# Reading a minibinder's interface with a RusA-like endonuclease

The target, a Holliday junction resolvase RusA-like endonuclease: MAAQDRDGWIGTGKVRAREGDGAVEIMIDGLTTQAKYYKPLVYEFMRKEWTSRPSWGDFVVEIRMEHVGDPPWIDLDNLAKALLDAIKGYLFHDDSQVARLLVERGEGERERITIRVFPRT

The starting design, a 94-residue minibinder: QKKLLKKLIKEFREKALSVSKEEVVKTYLAYKEKVKEAKKEYKKSKGDKLIHKTDLDPLNNFKLYLMLFKEFLKNYPDYKKLAKKLEKEQKKQQ

A model of the two together, with the target as the first chain:
């Protein structure tokens, strides 16, 4: 298992992950200029730092994009596709295992994306 | 190395047997498609340095799991039969 900081976060860069309470939380600091760039960003993290095997069964995926001021010019469906493409084969085997998908944006105090993945049962 | 691969094959087999045959077979077919699409995406991205630099990473991971599925299917002919049946049905729907 990759090294964790004292709050249980894996990773030291723009992308970090934490496991807890039956869920995986992935946090991405900042926002990119286009949705398609999230895929290589998150996949590089998954390859380098993520050591758990993909899980079987149905999952819930919740994606929240926080922005400061005006939201970036990014379609939420494109964002979801890029992020799901980056985590399939790591958190679960295939995106057909996603039984519920929430994708939303909202104003916050900092720019970031949070992905929460947990079993539906 | 070879001990780690044998352990991974054993762990994969145990997990695959703990879920339905249909789920295993559908997931196998999904990995076949993921490898095909990742190869296309890698070839398309040659001119985009940012995307091209990391496109091989998804392909390698998908190839690993495709190999684990193929190893599993070698030892479970009923799964292999279902895979052929479902793959044939999927092609008719296109």
């Amino acid at each position: 298992m990759a090294a964790q900081d004292r709050d249980g976060w894996i990773g030291t860069g723009k992308v970090r992950a934490r496991e807890g309470d039956g869920a995986v939380e992935i946090m991405i600091d900042g926002l990119t200029t286009q949705a398609k760039y999230y895929k290589p960003l998150v996949y590089e993290f998954m390859r380098k730092e993520w050591t758990s095997r993909p899980s079987w069964g149905d999952f819930v995926v919740e994606i929240r994009m926080e922005h400061v001021g005006d939201p970036p010019w990014i379609d939420l469906d494109n964002l979801a596709k890029a992020l799901l493409d980056a985590i399939k084969g790591y958190l679960f085997h295939d995106d057909s295992q996603v039984a519920r998908l929430l994708v939303e944006r909202g104003e916050g105090e900092r720019e970031r994306i949070t992905i929460r993945v947990f079993p539906r049962t | 190395q070879k001990k780690l691969l044998k352990k991974l094959i054993k762990e994969f087999r145990e997990k695959a047997l703990s879920v339905s045959k249909e789920e295993v077979v559908k997931t196998y077919l999904a990995y076949k498609e993921k490898v095909k699409e990742a190869k296309k995406e890698y070839k398309k991205s040659k001119g985009d340095k940012l995307i091209h630099k990391t496109d091989l990473d998804p392909l390698n991971n998908f190839k690993l799991y495709l190999m684990l599925f193929k190893e599993f299917l070698k030892n479970y002919p009923d799964y292999k039969k279902l895979a052929k049946k479902l793959e044939k049905e999927q092609k008719k729907q296109q």

The site has a helical part, including target K36, Y37, K39, P40, Y43, E44, R47 and D85, and a loop part, including target R53, P54, W56, G57, K88, G89, Y90, H93 and D94. The binder's first two helices meet the loops, while its third spans both parts.

Structures and outcomes alike come from computation, and none has been measured. Each candidate is built on, and compared with, the best design so far, called the template.

## 1. N61L

Problem: In which direction does N61L push predicted binding?

Solution: Sharply downward. In helix 3, N61 hydrogen-bonds to the backbone of target G89 and rests against target Y90. Leucine's side chain cannot make that bond, and its branched hydrocarbon may fit poorly beside a polar backbone. The candidate has no reliable placement on the target, so this remains an inference.

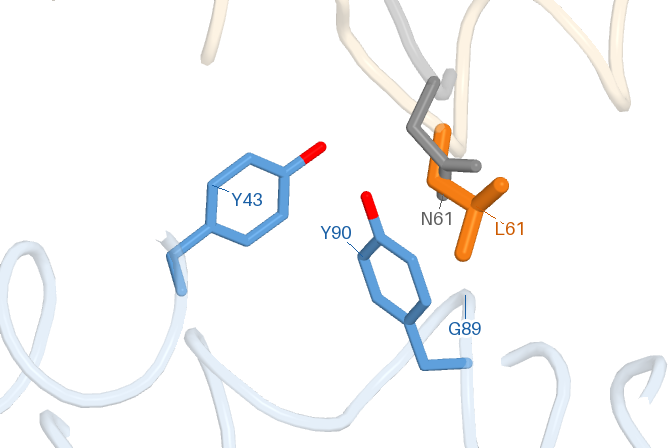
N61L laid onto the template's pose, with the old side chain gray, the new one orange, and target Y43, G89 and Y90 blue. Throughout, dashed lines are the polar contacts of just the one model drawn; only those that persist from model to model count as bonds in the text.

## 2. L8M

Problem: Is L8M predicted to make this a weaker binder?

Solution: No, binding is about unchanged. L8 in helix 1 lies against target R53, which methionine only grazes. That contact seems to matter little, and the template stays.

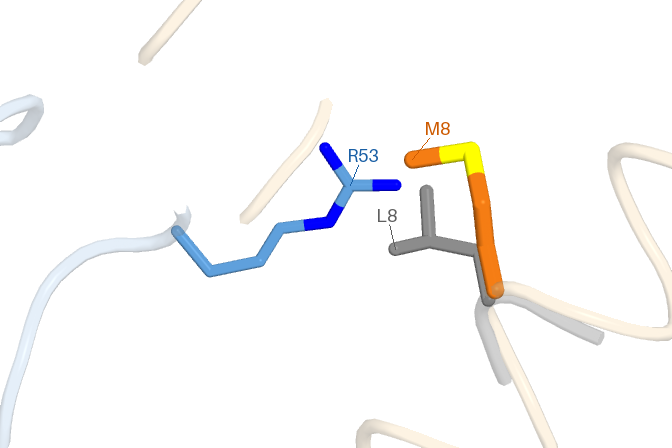
L8M beside target R53.

## 3. N61F

Problem: Is the N61F candidate predicted to bind better than the template, worse, or the same?

Solution: Far worse. No dependable complex emerges to replace the asparagine's contacts with target G89 and Y90. Like leucine, phenylalanine is bulkier and nonpolar, which suggests a similar mismatch with this loop.

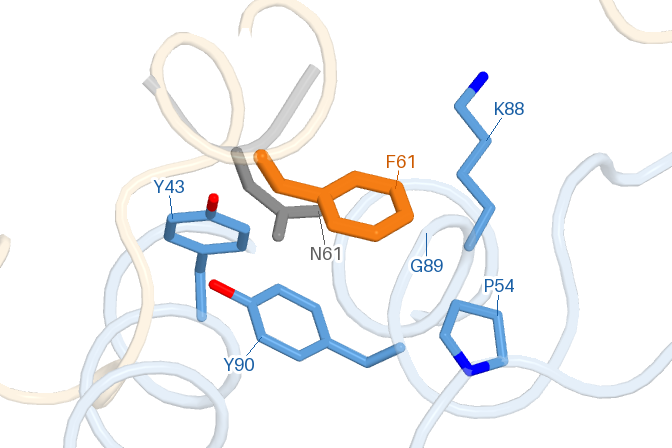
N61F laid onto the template's pose, with target Y43, P54, K88, G89 and Y90.

## 4. E23Q+N61Y

Problem: Does E23Q+N61Y reduce the binder's predicted affinity?

Solution: Yes, greatly. In the template, E23 in helix 2 touches target W56 and hydrogen-bonds to the backbone of target G57. The candidate's placement is too uncertain to read. Neither edit is isolated here, but the earlier results cast suspicion on a large ring at 61, even one bearing a hydroxyl.

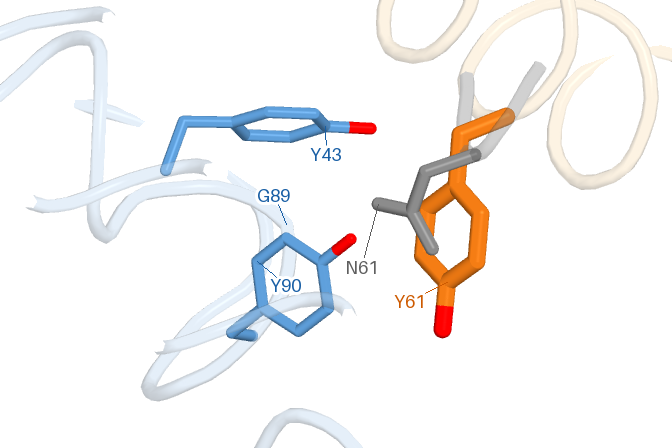
N61Y with target Y43, G89 and Y90.

## 5. D57R+F69M

Problem: Which way does D57R+F69M move modelled binding?

Solution: Steeply downward. In the template's helix 3, D57 touches target Y43 and forms a salt bridge with target R47, while F69 leans on target W56. The candidate finds no convincing position. Arginine may repel target R47, and methionine gives up an aromatic surface, but the two effects cannot be separated.

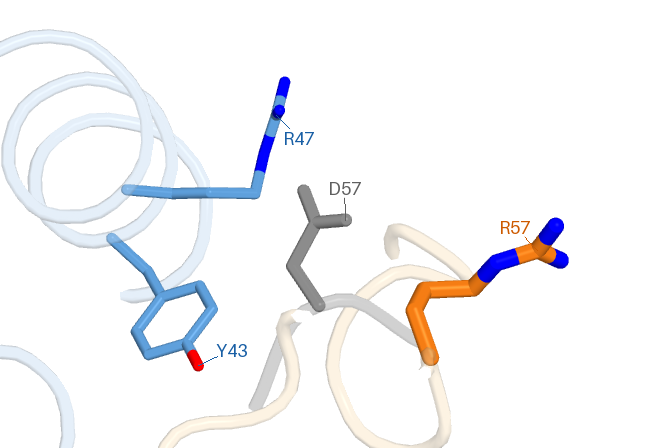
D57R laid onto the template's pose, near target Y43 and R47.

## 6. P58Q

Problem: Is P58Q expected to weaken binding?

Solution: No, it is predicted to strengthen it greatly, and this candidate becomes the template. P58 in helix 3 simply rests on target Y43. Glutamine keeps that contact, adds a backbone hydrogen bond to the same residue, and hydrogen-bonds to target K39 and the backbone of target D85.

Proline lacks a backbone NH and tends to strain a helix, so the gain plausibly reflects both a more relaxed helix and an amide that can donate and accept hydrogen bonds. Elsewhere, binder D48 now touches and hydrogen-bonds to target Y37. Binder N61 loses its contacts with target G89 and Y90, hinting that its replacements suffer more from bulk than from a missing bond.

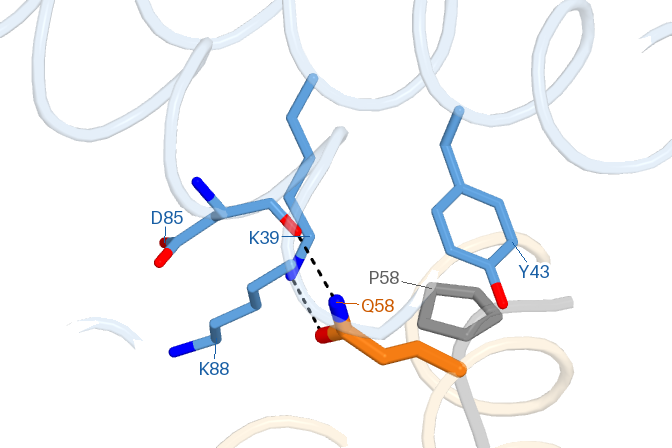
P58Q among target K39, Y43, D85 and K88.

## 7. E33R+K34S

Problem: Is predicted binding with E33R+K34S better, worse, or the same?

Solution: Better, and both helix 2 edits are carried forward. Position 33 makes no lasting target contact as either residue. K34 touches target K88, hydrogen-bonds to the backbone of target H93 and forms a salt bridge with target D94. Serine trades all this for a hydrogen bond to target K88.

Removing a positive charge beside that lysine may help, but the contacts do not clearly explain the gain, and neither edit can claim it alone.

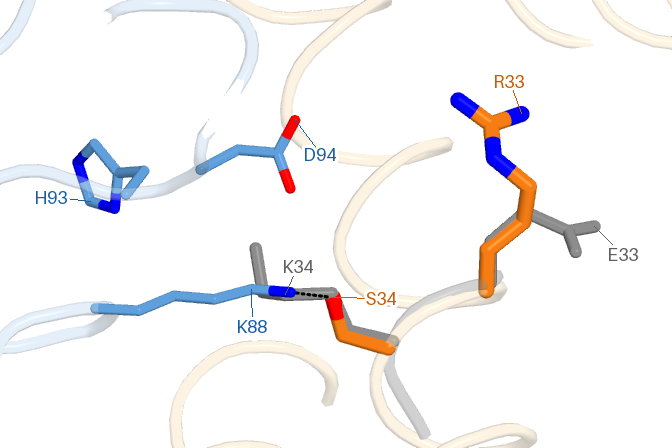
E33R+K34S with target K88, H93 and D94.

## 8. K15D

Problem: Does K15D lower computed affinity?

Solution: No, it raises it, and the edit joins the template. K15 in helix 1 lies against target W56. Aspartate keeps that contact, hydrogen-bonds to the tryptophan and meets target R53 in a salt bridge. Reversing the charge beside an arginine is the likely benefit. It comes despite losses: binder E11 gives up its own bridge to target R53, binder S34 its bond to target K88, and binder L50 its contact with target Y37.

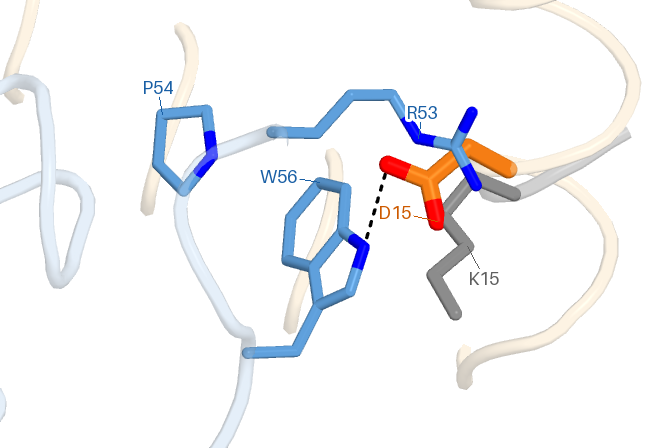
K15D with target R53, P54 and W56.

## 9. T54Y+F62I

Problem: In which direction does T54Y+F62I push predicted binding?

Solution: Downward, so the template stands. In helix 3, T54 sits against target K39, P40 and Y43. Tyrosine loses the lysine contact but reaches target E44 with a hydrogen bond. Along the same helix, F62 rests on target K88, whereas isoleucine holds no consistent contact. The lost packing may outweigh the new bonds, including one from binder S34 to target D94, though either edit could be responsible.

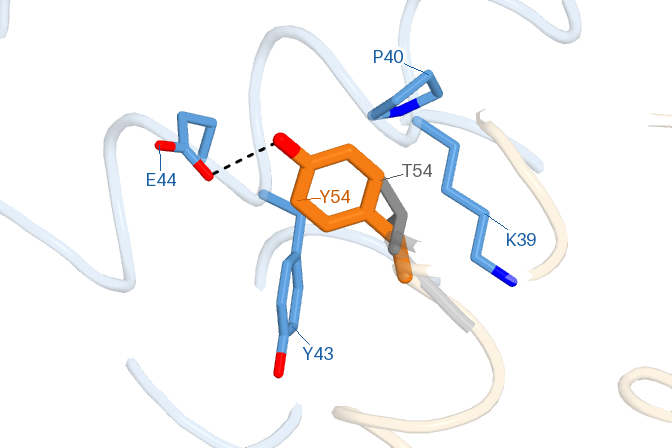
T54Y with target K39, P40, Y43 and E44.

## 10. E23Q

Problem: Does E23Q make for a weaker binder in the predictions?

Solution: No, binding is essentially unchanged, and the template keeps E23. Glutamine still touches target W56 but drops the hydrogen bond to the backbone of target G57. Bond and charge both seem dispensable. This also points to N61Y as the trouble in candidate 4, although the template differs.

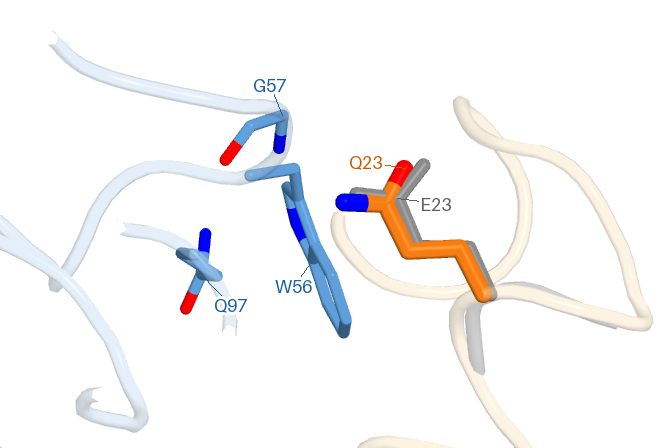
E23Q with target W56, G57 and Q97.

## 11. L50V

Problem: Is the L50V candidate expected to bind better, worse, or the same?

Solution: About the same, so L50 stays. Leucine and valine both rest against target P40 from helix 3. A smaller hydrophobic side chain apparently covers the proline ring well enough.

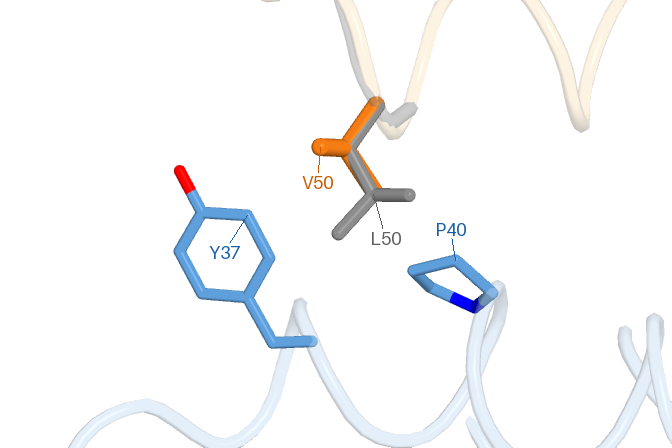
L50V near target Y37 and P40.

## 12. E23I

Problem: Does E23I reduce modelled affinity?

Solution: No, it leaves it much as it is, and the edit is not kept. Like glutamine, isoleucine holds on to target W56 without bonding to target G57. Binder S34 regains its bond to target K88, while binder V24 leaves target W56. Position 23 appears to accept charged, polar and nonpolar side chains alike.

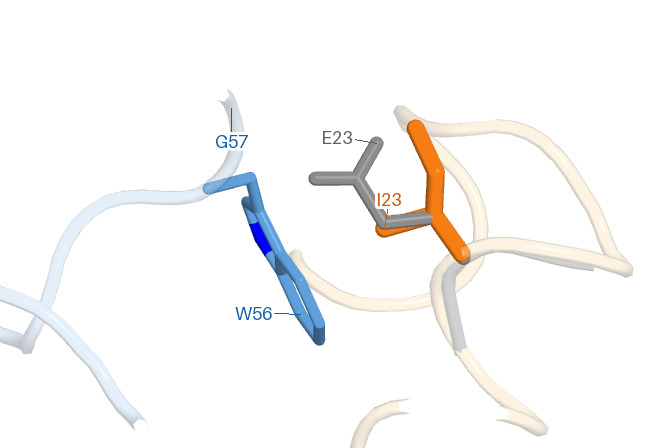
E23I beside target W56 and G57.

## 13. D57E

Problem: Where does D57E take predicted binding?

Solution: Nowhere much; it stays put, as does the template. Glutamate preserves the backbone hydrogen bond to target Y43 and the salt bridge with target R47, and it remains near the like charge of target E44. Binder K53 no longer sits close to target R47, with no evident benefit. There seems to be room for the longer acid.

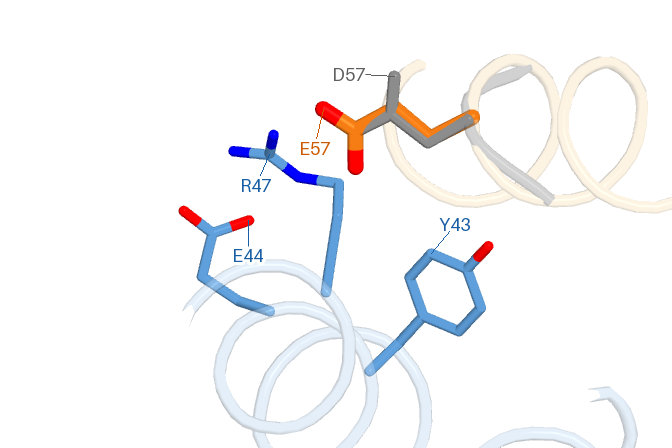
D57E with target Y43, E44 and R47.

## 14. D15N+Y65R

Problem: Is D15N+Y65R predicted to make the binder weaker?

Solution: Yes, much weaker, and neither edit is kept. Asparagine at 15 still touches target R53 and hydrogen-bonds to target W56, but loses the salt bridge and its packing against the tryptophan. In helix 3, Y65 lies against target P54 and H93; arginine leaves both to touch target G89 and bond to its backbone.

New salt bridges, from binder R33 to target D94 and binder D48 to target K36, do not compensate. The missing charge, the missing ring, or both could account for the drop.

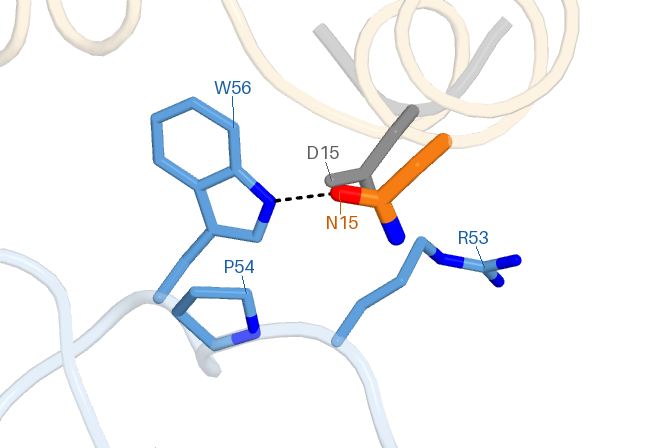
D15N with target R53, P54 and W56.

## 15. A16L+D57N

Problem: Does A16L+D57N give better, worse, or equal computed binding?

Solution: Roughly equal, and the template is unchanged. In helix 1, A16 only brushes target W56, while leucine settles against it. Asparagine at 57 keeps its contacts with target Y43 and R47 but loses the salt bridge. In exchange, a like-charge encounter with target E44 becomes a hydrogen bond, and binder T54 bonds to that glutamate too. Gains and losses may cancel, within position 57 or between the edits.

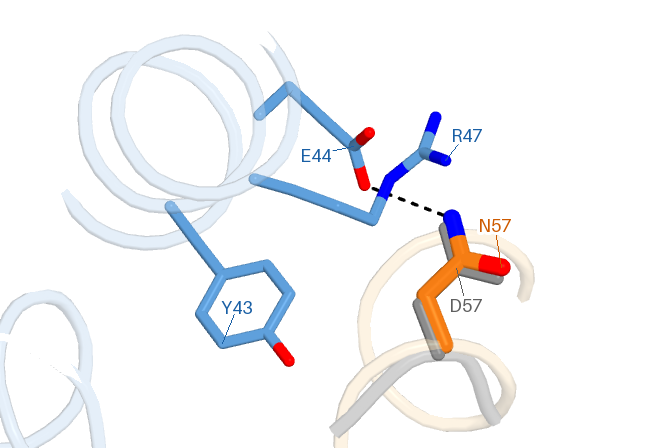
D57N with target Y43, E44 and R47.

## 16. T27V+D48N

Problem: Does T27V+D48N reduce predicted affinity?

Solution: No, it leaves it about level, and neither edit is adopted. In helix 2, valine meets target W56 and H93 as threonine does, suggesting that shape matters more than the hydroxyl. At loop position 48, asparagine keeps the hydrogen bond to target Y37, though it no longer rests against that residue.

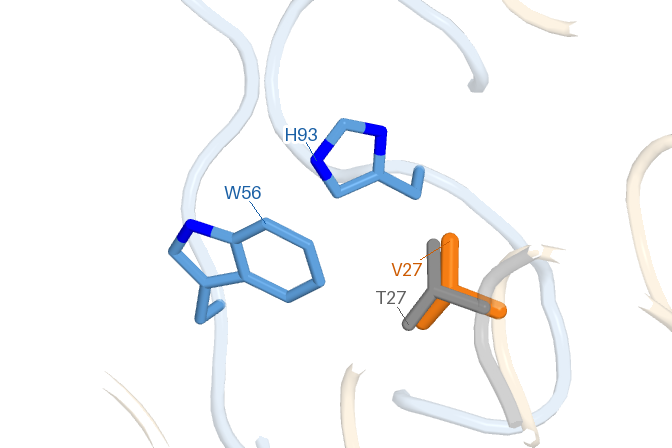
T27V with target W56 and H93.

## What this target wants

The best design carries K15D+E33R+K34S+P58Q and is predicted to bind far better than the start.

Its sequence: QKKLLKKLIKEFREDALSVSKEEVVKTYLAYKRSVKEAKKEYKKSKGDKLIHKTDLDQLNNFKLYLMLFKEFLKNYPDYKKLAKKLEKEQKKQQ

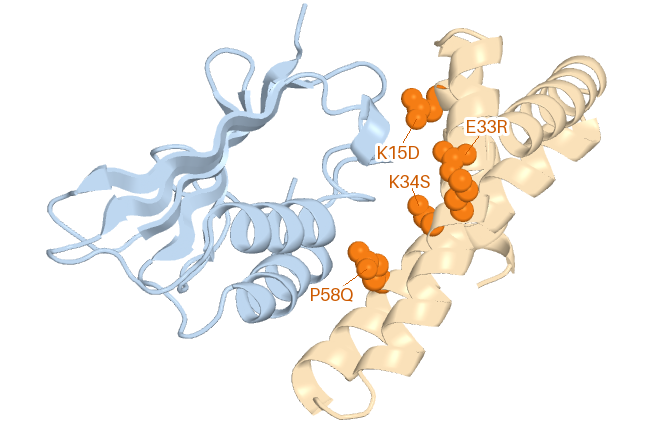
The final complex, with the target pale blue, the binder pale orange, and side chains that differ from the start as orange spheres.

The predictions most clearly favor glutamine at binder position 58, bonding with target K39, Y43 and D85, and aspartate at 15, engaging target R53 and W56. They also favor R33 and S34 as a pair, for less certain reasons.

Around these, they support keeping threonine at 54 and aromatic rings at 62, facing target K88, at 65, facing target P54 and H93, and at 69, facing target W56. That evidence comes only from paired edits.

Other positions look permissive. Position 23 takes glutamate, glutamine or isoleucine, 8 and 50 accept similar hydrophobic residues, and 27 and 48 tolerate conservative swaps together. Position 57 takes either acid, or asparagine alongside A16L.

The predictions disfavor leucine or aromatic residues at 61, at least in the starting design, and proline at 58. Arginine at 57 or 65 also deserves caution, since each appears in a pair predicted to bind far worse.